The target is a helix-turn-helix protein from Gluconacetobacter.

Target sequence: MNQTHLHRRRPRSERAPEIGARIREKRDLLGLTTRELGEAAGLTHGAITQYETGRASPKKERLEGLAQALGTSIEWLLTGHDPEILASAQNKLELDLLALIRKIPTDQRPIVLAAMKGIAEAAAKKT

Starting antibody Fv, with VH and VL each numbered sequentially: VH: QVQLQQPGAELVKPGASVKLSCKASGYTSDNFFMHWVKQRPGRGLEWIGRISLYEGSTAYNEKFKSKATLTVDKPSSTAYMALSSLTSADSAVYYCARMTLKGGMYIDYWGQGTTLTVSS VL: QAVVTQESALTTSPGETVTLTCRSSTGATPNSNNLNWVQEKPDHLFTGLIGGRNNRVPGVPARFSGSLIGDKAALTITGGQTEDEAIYFCALNYNKQWVFGGGTKLTVL

Structure prediction before any mutation:
Amino acid sequence: MNQTHLHRRRPRSERAPEIGARIREKRDLLGLTTRELGEAAGLTHGAITQYETGRASPKKERLEGLAQALGTSIEWLLTGHDPEILASAQNKLELDLLALIRKIPTDQRPIVLAAMKGIAEAAAKKT
Amino acid sequence: QVQLQQPGAELVKPGASVKLSCKASGYTSDNFFMHWVKQRPGRGLEWIGRISLYEGSTAYNEKFKSKATLTVDKPSSTAYMALSSLTSADSAVYYCARMTLKGGMYIDYWGQGTTLTVSS
Amino acid sequence: QAVVTQESALTTSPGETVTLTCRSSTGATPNSNNLNWVQEKPDHLFTGLIGGRNNRVPGVPARFSGSLIGDKAALTITGGQTEDEAIYFCALNYNKQWVFGGGTKLTVL
């Protein structure tokens, strides 16, 4: 048992299964074994296995090594969101739209895009 | 510093097999992947597969699974690609390219390529 | 098999900023750890530039940077130089399969 009262007092421990799934997702997409990822990140095979199964959560220093080895960001590993998309926004409107989209569940975002495309197409035809 | 050494050219007959080599030298470690890439004029770059010099694990482009076989000799840091049942479609330049395992996964060094000619 | 699409050609001038893009035909968001940028100069001289999101290969000038923009991978050259005239390939790893784009011919005039 990592902690009593995990749900409210240890947000990172509550997210350990999600963080572990993201590590596994990136490792699998790269075609790496757990030993190869461990070597790349400076960690043992056992540590990688514990993180991927959610039995432990990597601390900041280990997250840095993992993100570098996996070619991703610490933020993406922790949250599933890509901070570089926000850095690419060209103006306040784009930034506000990105922030709103991030509040929408991922499986519903294609519906929002379809609606926005419809609005844009209708606006273009009014000329 | 790090060099990937490939033979410059190979001439083979249709139906034969060939084994192309790629030797890593310089400040190498056992902790990288070797990728193999095919280039024909007008067809861009085609990824064939890669092999780990750390664990020997492989991944292949499905298009090349029956054509190419990747192996390594870890003591000499040499990767090999065997191509079988050669036809004129296999005439191309074949590159090896190193992908680091430590410090992020990026391709850093390329061999100069082996020009394979399949000719009767 | 996924197709990776790049601009066929772009033209820039010395000192200007240019951005090359790379997209998978599947519409899947490029995974930054599955991305590589490679430069080809005359006589088939290939060199690696960037891997992952923005891991610059040692020795690659700082003017080269990588990013993700929506569903595209991007290579940005900030303050381009005449020696940057080359063909630029991206490679995306899509489900353990690496696929190269067709390459972008960058002309610097």
């Amino acid at each position: 048992m990592n902690q009593t009262h995990l749900h409210r007092r240890r947000p990172r421990s509550e997210r350990a299964p999600e963080i572990g799934a993201r590590i596994r997702e990136k490792r699998d997409l790269l075609g790496l074994t757990t030993r190869e990822l461990g070597e790349a990140a400076g960690l043992t095979h056992g540590a990688i296995t514990q993180y991927e199964t959610g039995r432990a959560s990597p601390k900041k220093e280990r997250l840095e090594g993992l993100a570098q080895a996996l070619g991703t960001s610490i933020e993406w590993l922790l949250t599933g969101h890509d901070p570089e998309i926000l850095a690419s926004a060209q103006n306040k409107l784009e930034l506000d739209l990105l922030a709103l989209i991030r509040k929408i569940p991922t499986d519903q975002r294609p519906i929002v895009l379809a609606a926005m495309k419809g609005i844009a197409e209708a606006a273009a035809k009014k000329t | 510093q790090v060099q990937l050494q490939q033979p410059g050219a190979e001439l083979v007959k249709p139906g034969a097999s060939v084994k192309l080599s790629c030797k890593a030298s310089g400040y190498t470690s056992d902790n990288f992947f070797m990728h193999w890439v095919k280039q024909r004029p007008g067809r861009g770059l085609e990824w064939i597969g890669r092999i780990s010099l750390y664990e020997g694990s492989t991944a292949y482009n499905e298009k090349f699974k029956s054509k190419a076989t990747l192996t390594v000799d870890k003591p000499s840091s040499t990767a090999y690609m065997a191509l079988s049942s050669l036809t004129s479609a296999d005439s191309a330049v074949y590159y090896c390219a190193r992908m680091t395992l430590k410090g992020g996964m990026y391709i850093d060094y390329w061999g100069q390529g082996t020009t394979l000619t399949v000719s009767s | 098999q996924a197709v990776v699409t790049q601009e066929s050609a772009l033209t820039t001038s010395p000192g200007e900023t240019v951005t090359l893009t790379c997209r998978s035909s599947t519409g899947a968001t490029p995974n930054s750890n599955n991305l590589n940028w490679v430069q080809e100069k005359p006589d088939h001289l290939f060199t690696g530039l960037i891997g992952g999101r923005n891991n610059r290969v040692p020795g690659v000038p700082a003017r080269f940077s990588g990013s993700l923009i929506g569903d595209k991978a991007a290579l940005t050259i900030t303050g381009g130089q005449t020696e940057d005239e080359a063909i630029y390939f991206c490679a995306l790893n899509y489900n353990k399969q690496w696929v190269f784009g067709g390459g972008t011919k960058l002309t610097v005039l």

All structures and binding outcomes here come from computer prediction, not measurement.

Q: What do R50T, S57E and L101F in VH do to the starting design?

A: Predicted binding is greatly reduced, and the parent stays. In CDR-H2 of the parent, Arg50 hydrogen-bonds to the target's Gly31 backbone and Ser57 to its Glu36, while Leu101 in CDR-H3 rests against target Glu36 and Glu39. The new design has no reliable pose, but threonine may be too short to replace arginine, and glutamate may repel Glu36.

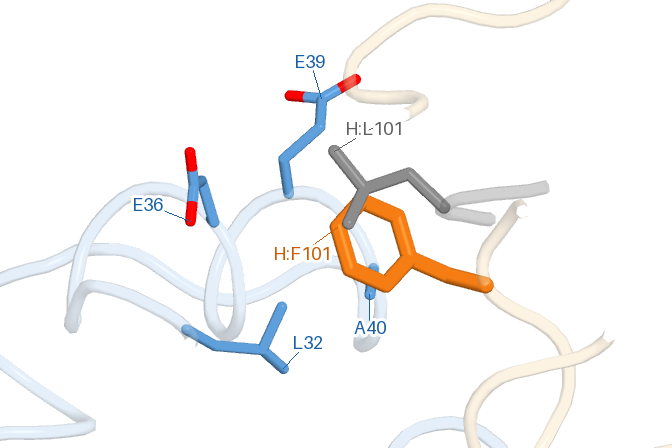
VH L101F is overlaid on the parent's pose near target Leu32, Glu36, Glu39 and Ala40, with the old side chain gray, the new one orange and target residues blue. Here and below, any dashes link polar atoms that lie close in one sampled model; only those that persist from model to model count as bonds in the text.

Q: How about R50L, Y54N and S57D in VH?

A: Again predicted binding is sharply reduced, with no dependable pose, so the parent is kept. Leucine cannot make Arg50's hydrogen bond, asparagine offers less surface than Tyr54 lays against target Arg35 and Glu36, and aspartate would bring a like charge toward Glu36. Any of these could contribute.

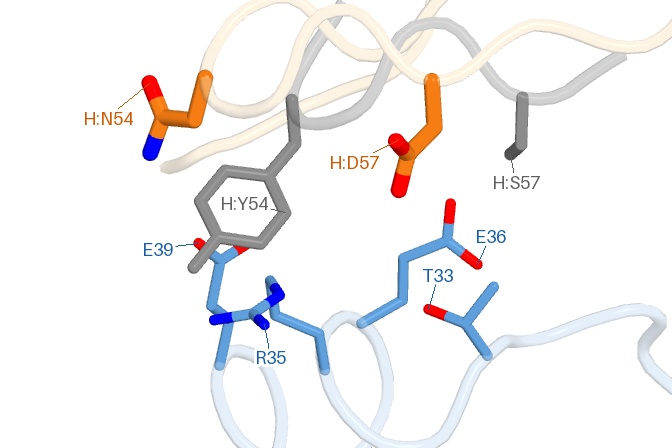
VH S57D and Y54N are shown with target Thr33, Arg35, Glu36 and Glu39.

Q: What happens with VH K102R plus VL N34V and R53N?

A: Predicted binding is improved, and this design becomes the parent. The pose shifts, and Val34 in CDR-L1 packs against target Leu30, which asparagine only grazed. That hydrophobic pairing may offset the lost salt bridges from VH Lys102 to target Glu39 and from VL Arg53 to target Asp82. Their replacements only brush Glu39 and Gln68, respectively, and CDR-H2 gives up some contact too.

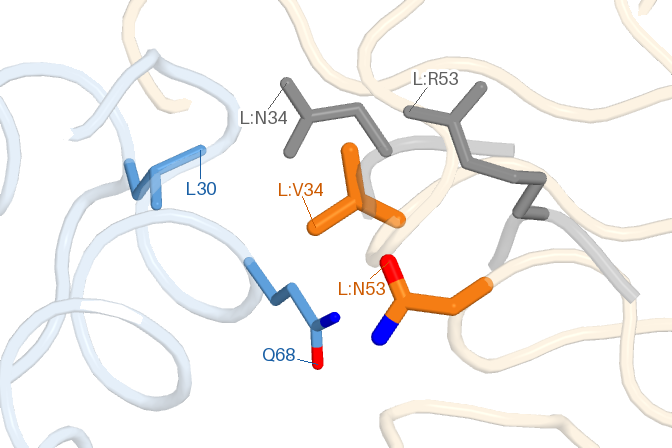
VL R53N and N34V appear with target Leu30 and Gln68, the old binder overlaid on the new pose.

Q: What follows from R50K and R102G in VH?

A: Predicted binding is strongly reduced and no trustworthy pose emerges, so the parent stands. Lysine keeps the charge of Arg50 but may lack the reach or geometry to bond with target Gly31. Glycine also removes a positive charge near target Glu39, so the causes cannot be separated.

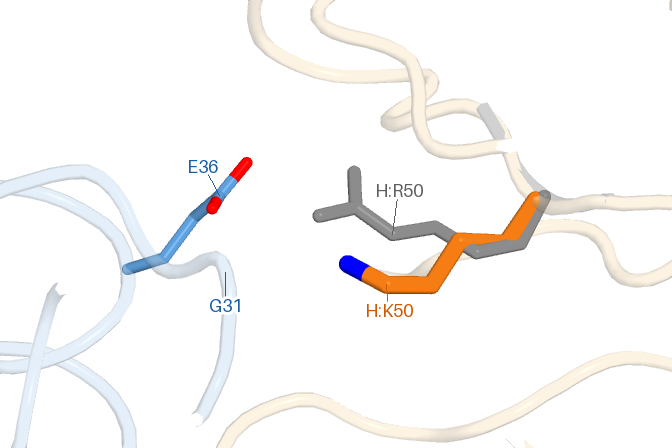
VH R50K is overlaid on the parent's pose beside target Gly31 and Glu36.

Q: How does the parent respond to F33W and S52T in VH?

A: Its predicted binding is much reduced, and neither change is kept. Phe33 in CDR-H1 lay against target Leu32 and Glu36. Tryptophan packs against Gly31 and Leu32 and hydrogen-bonds to Glu36, as does VH Thr52, where serine made only faint contact. These local gains do not explain the result, though the pose moves and VH Glu55 loses its hydrogen bond to target Thr33.

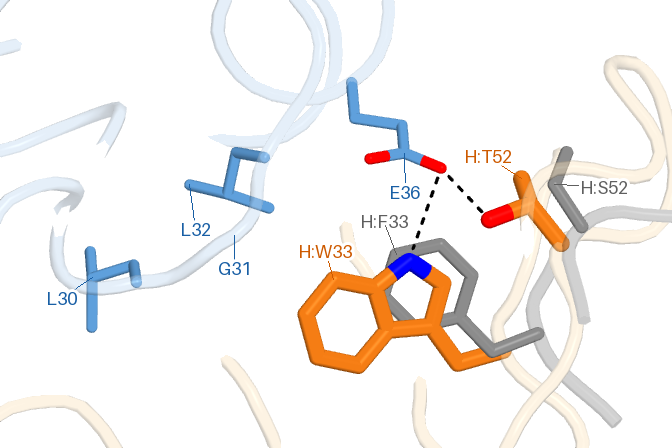
VH F33W and S52T are shown with target Leu30, Gly31, Leu32 and Glu36.

Q: And L101T with R102Y in VH?

A: Predicted binding is heavily reduced, leaving the parent in place. With no credible pose, the reason is a guess: threonine offers less surface than Leu101 does to target Glu36 and Glu39, and tyrosine removes a positive charge beside this acidic helix.

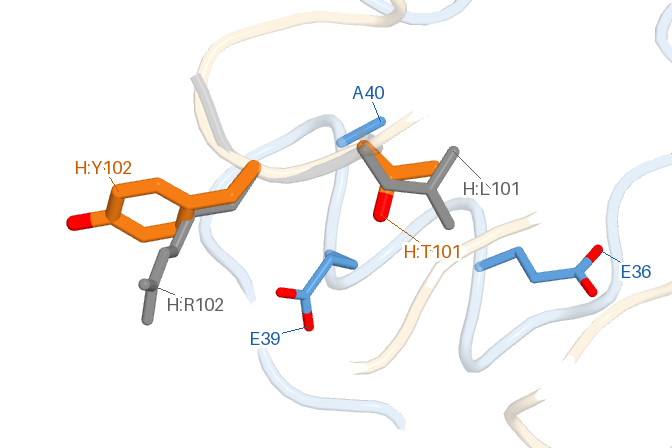
VH L101T and R102Y are overlaid on the parent's pose near target Glu36, Glu39 and Ala40.

Q: What comes of VH Y54K with VL N93I and Y94F?

A: The result is improved predicted binding, and all three changes carry forward. In a shifted pose, Ile93 in CDR-L3 packs against target Leu30, where asparagine only skimmed Leu29 and Leu30. Nonpolar contact with this leucine again seems useful. VH Lys54 lightly meets the oppositely charged target Glu39, whereas tyrosine had no lasting contact in the parent. VL position 94 has none before or after.

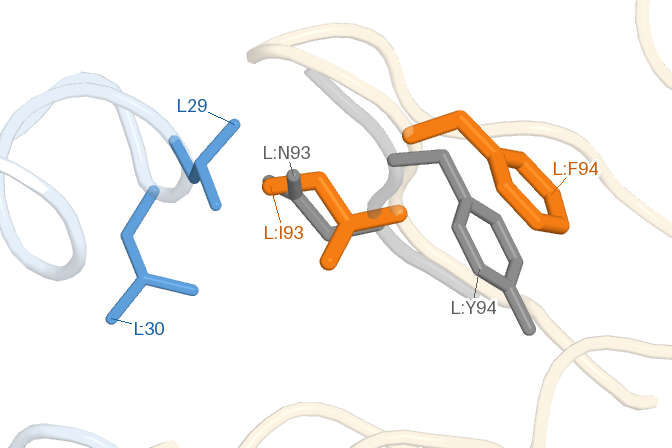
VL N93I and Y94F appear with target Leu29 and Leu30, the old binder overlaid on the new pose.

Q: What is the effect of VH L101Q and VL N33L?

A: Predicted binding is reduced, so the parent remains. Asn33 in CDR-L1 sat against target Gln68, Ala69 and Gly71 and hydrogen-bonded to the Ala69 backbone. Leucine's side chain cannot make that bond and only grazes target Lys26 and Gly71 as the pose moves. VH Gln101 likewise trades leucine's packing against target Glu36 for glancing contacts.

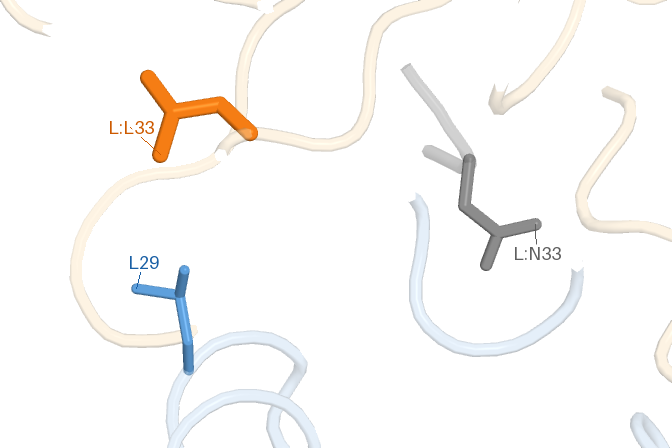
VL N33L appears near target Leu29, the old binder overlaid on the new pose.

Q: How do N31R and S57G in VH fare?

A: They leave predicted binding reduced and are dropped. Arg31 in CDR-H1 touches target Glu36 as well as the Glu39 that asparagine reached, but forms no salt bridge. VH Gly57 loses serine's hydrogen bond to Glu36, which may outweigh the added contact.

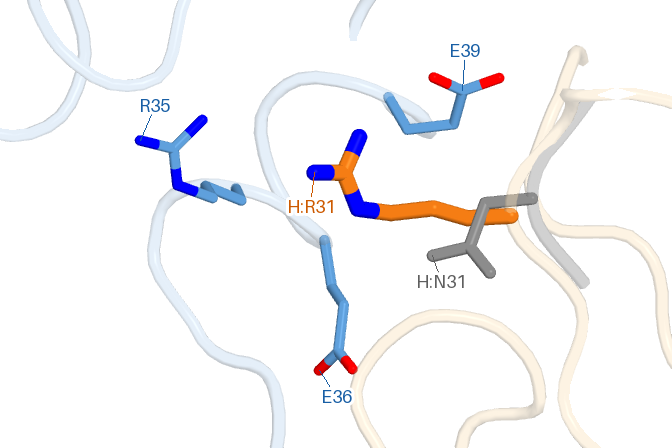
VH N31R is shown with target Arg35, Glu36 and Glu39.

Q: What about VH M105S with VL N54F?

A: Predicted binding is greatly improved, making this the new parent. Met105 in CDR-H3 only brushed target Leu32 and Ala69, whereas Ser105 forms a backbone-to-backbone hydrogen bond with target Gln68. The smaller side chain may let the loop settle closer. Phe54 in CDR-L2 grazes target Leu86, where asparagine had no stable contact.

The pose shifts, bringing VH Phe32 against target Glu39 and Ala40, and VH Lys54 against Glu39. VH Ser57 loses its bond to target Glu36, and VH Glu55 leaves target Arg35. Neither change can be credited alone.

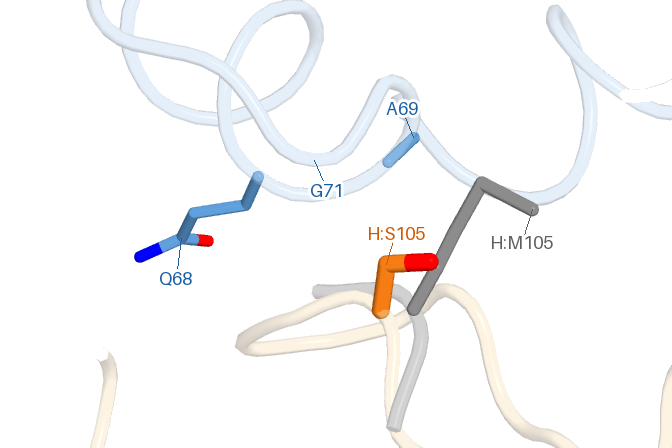
VH M105S appears with target Gln68, Ala69 and Gly71, the old binder overlaid on the new pose.

Q: Where do S57R, L101I and G103M in VH lead?

A: To greatly reduced predicted binding, so the parent holds. Arg57 gains a salt bridge to target Glu36 and a hydrogen bond to the Gly31 backbone. However, Leu101 had nestled against target Leu32, Ala40 and Ala69, and isoleucine meets Glu36 and Ala40 instead. Met103 loses glycine's light touch on target Gln68. As the pose shifts, VH Phe32 leaves target Glu39 and Ala40, and VH Ser52 loses a hydrogen bond to Glu36. The disturbed fit may cost more than arginine adds.

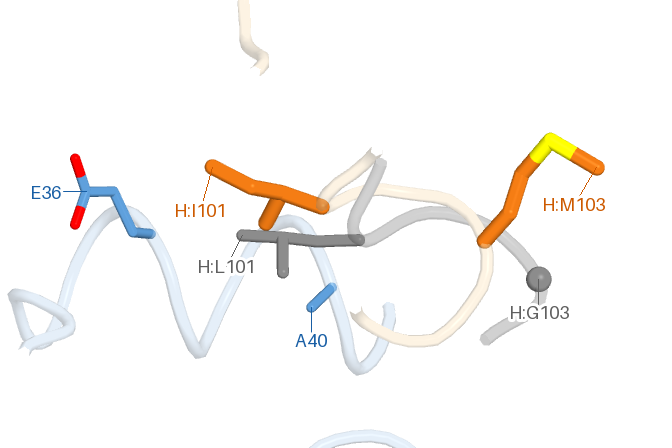
VH L101I and G103M appear with target Glu36 and Ala40, the old binder overlaid on the new pose.

Q: What if VH L101I and G103M come with VL T29A instead?

A: Predicted binding is again far reduced, with no reliable pose, and the parent is retained. Thr29 in CDR-L1 had no lasting target contact, so suspicion falls on the VH pair. Isoleucine branches closer to the backbone than leucine, and methionine adds bulk where glycine may let the loop turn.

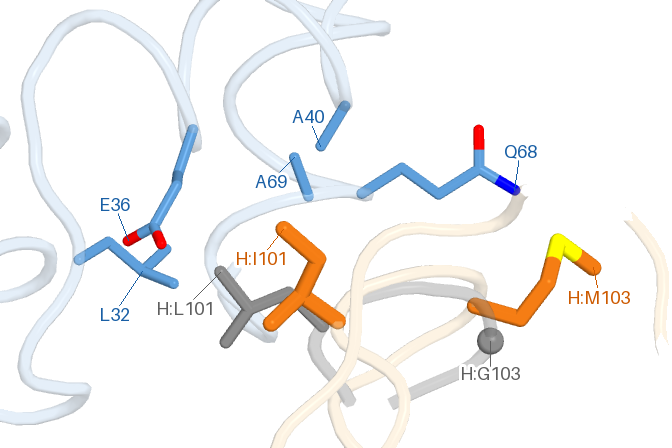
VH L101I and G103M are shown with target Leu32, Glu36, Ala40, Gln68 and Ala69.

Q: What do VH F32Y and G103H do alongside VL N31T?

A: Predicted binding is markedly reduced, and none is carried forward. VH Tyr32 loses phenylalanine's packing against target Glu39 and Ala40, while His103, like glycine, only skims target Gln68. VL Thr31 packs against target Trp76 and Asp82 but gives up asparagine's hydrogen bond to Asp82. The shifted pose also brings VH Asp30 near target Glu39, a potentially repulsive pairing.

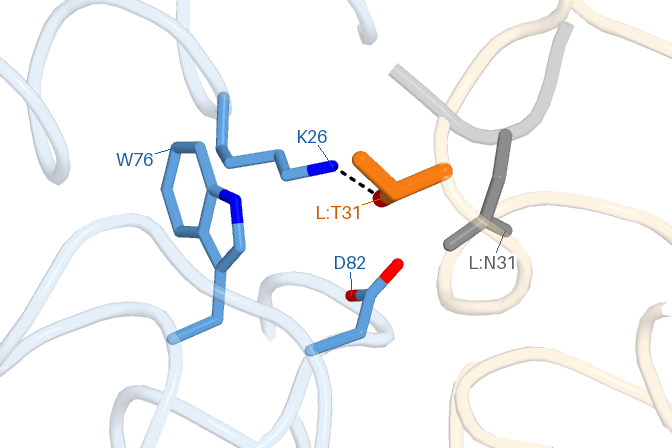
VL N31T is shown with target Lys26, Trp76 and Asp82.

Q: How do VH L101I and G103M behave with VL S32D?

A: Once more, predicted binding is greatly reduced and the parent stays. The backbone of Ser32 in CDR-L1 hydrogen-bonded to target Lys26, but without a dependable pose, aspartate's effect is unclear. The VH pair has now accompanied a large drop with three different partners, making it the likeliest cause.

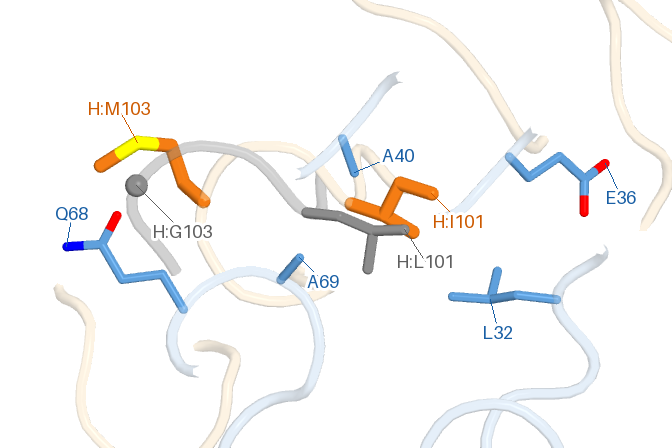
VH L101I and G103M are drawn beside target Leu32, Glu36, Ala40, Gln68 and Ala69.

The best design carries VH Y54K, K102R and M105S with VL N34V, R53N, N54F, N93I and Y94F. Its predicted binding is greatly improved over the start, and its modelled interface is confident.

Final sequence: VH: QVQLQQPGAELVKPGASVKLSCKASGYTSDNFFMHWVKQRPGRGLEWIGRISLKEGSTAYNEKFKSKATLTVDKPSSTAYMALSSLTSADSAVYYCARMTLRGGSYIDYWGQGTTLTVSS VL: QAVVTQESALTTSPGETVTLTCRSSTGATPNSNVLNWVQEKPDHLFTGLIGGNFNRVPGVPARFSGSLIGDKAALTITGGQTEDEAIYFCALIFNKQWVFGGGTKLTVL

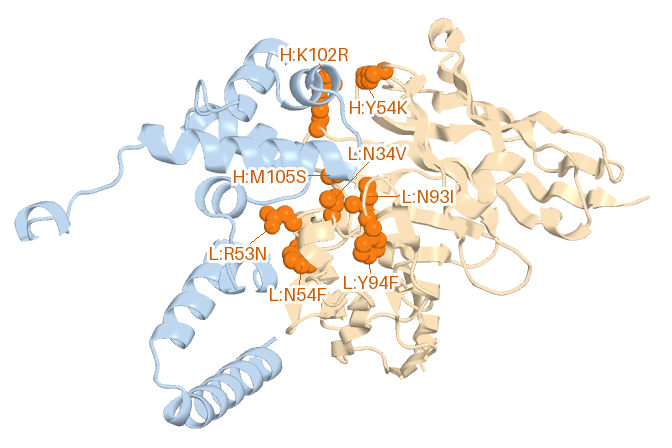
The final complex shows the target in pale blue, the binder in pale orange and the changed side chains as orange spheres.

Because changes came in groups, individual preferences remain inferences. The predictions favor branched hydrophobic residues at VL 34 and 93 against target Leu30. They also favor VH Phe32, Phe33 and Leu101 covering the patch formed by target Leu32, Glu36, Glu39, Ala40 and Ala69. Positive side chains suit target Glu39, which forms salt bridges with VH Lys54 and Arg102 in the final model.

Hydrogen bonds complete the fit. VH Arg50, Ser52 and Glu55 bond to target Gly31, Glu36 and Thr33, respectively, and VL Asn31 to target Asp82. Backbone bonds join VH Ser105 to target Gln68, VL Asn53 to target Gly71, and VL Lys96 to target Leu29.

The predictions favor keeping VH 103 and 105 small, and disfavor replacing VH Arg50, Ser57 or Leu101, or adding negative charge near the target's acidic helix. A new local contact is not enough if the surrounding fit suffers.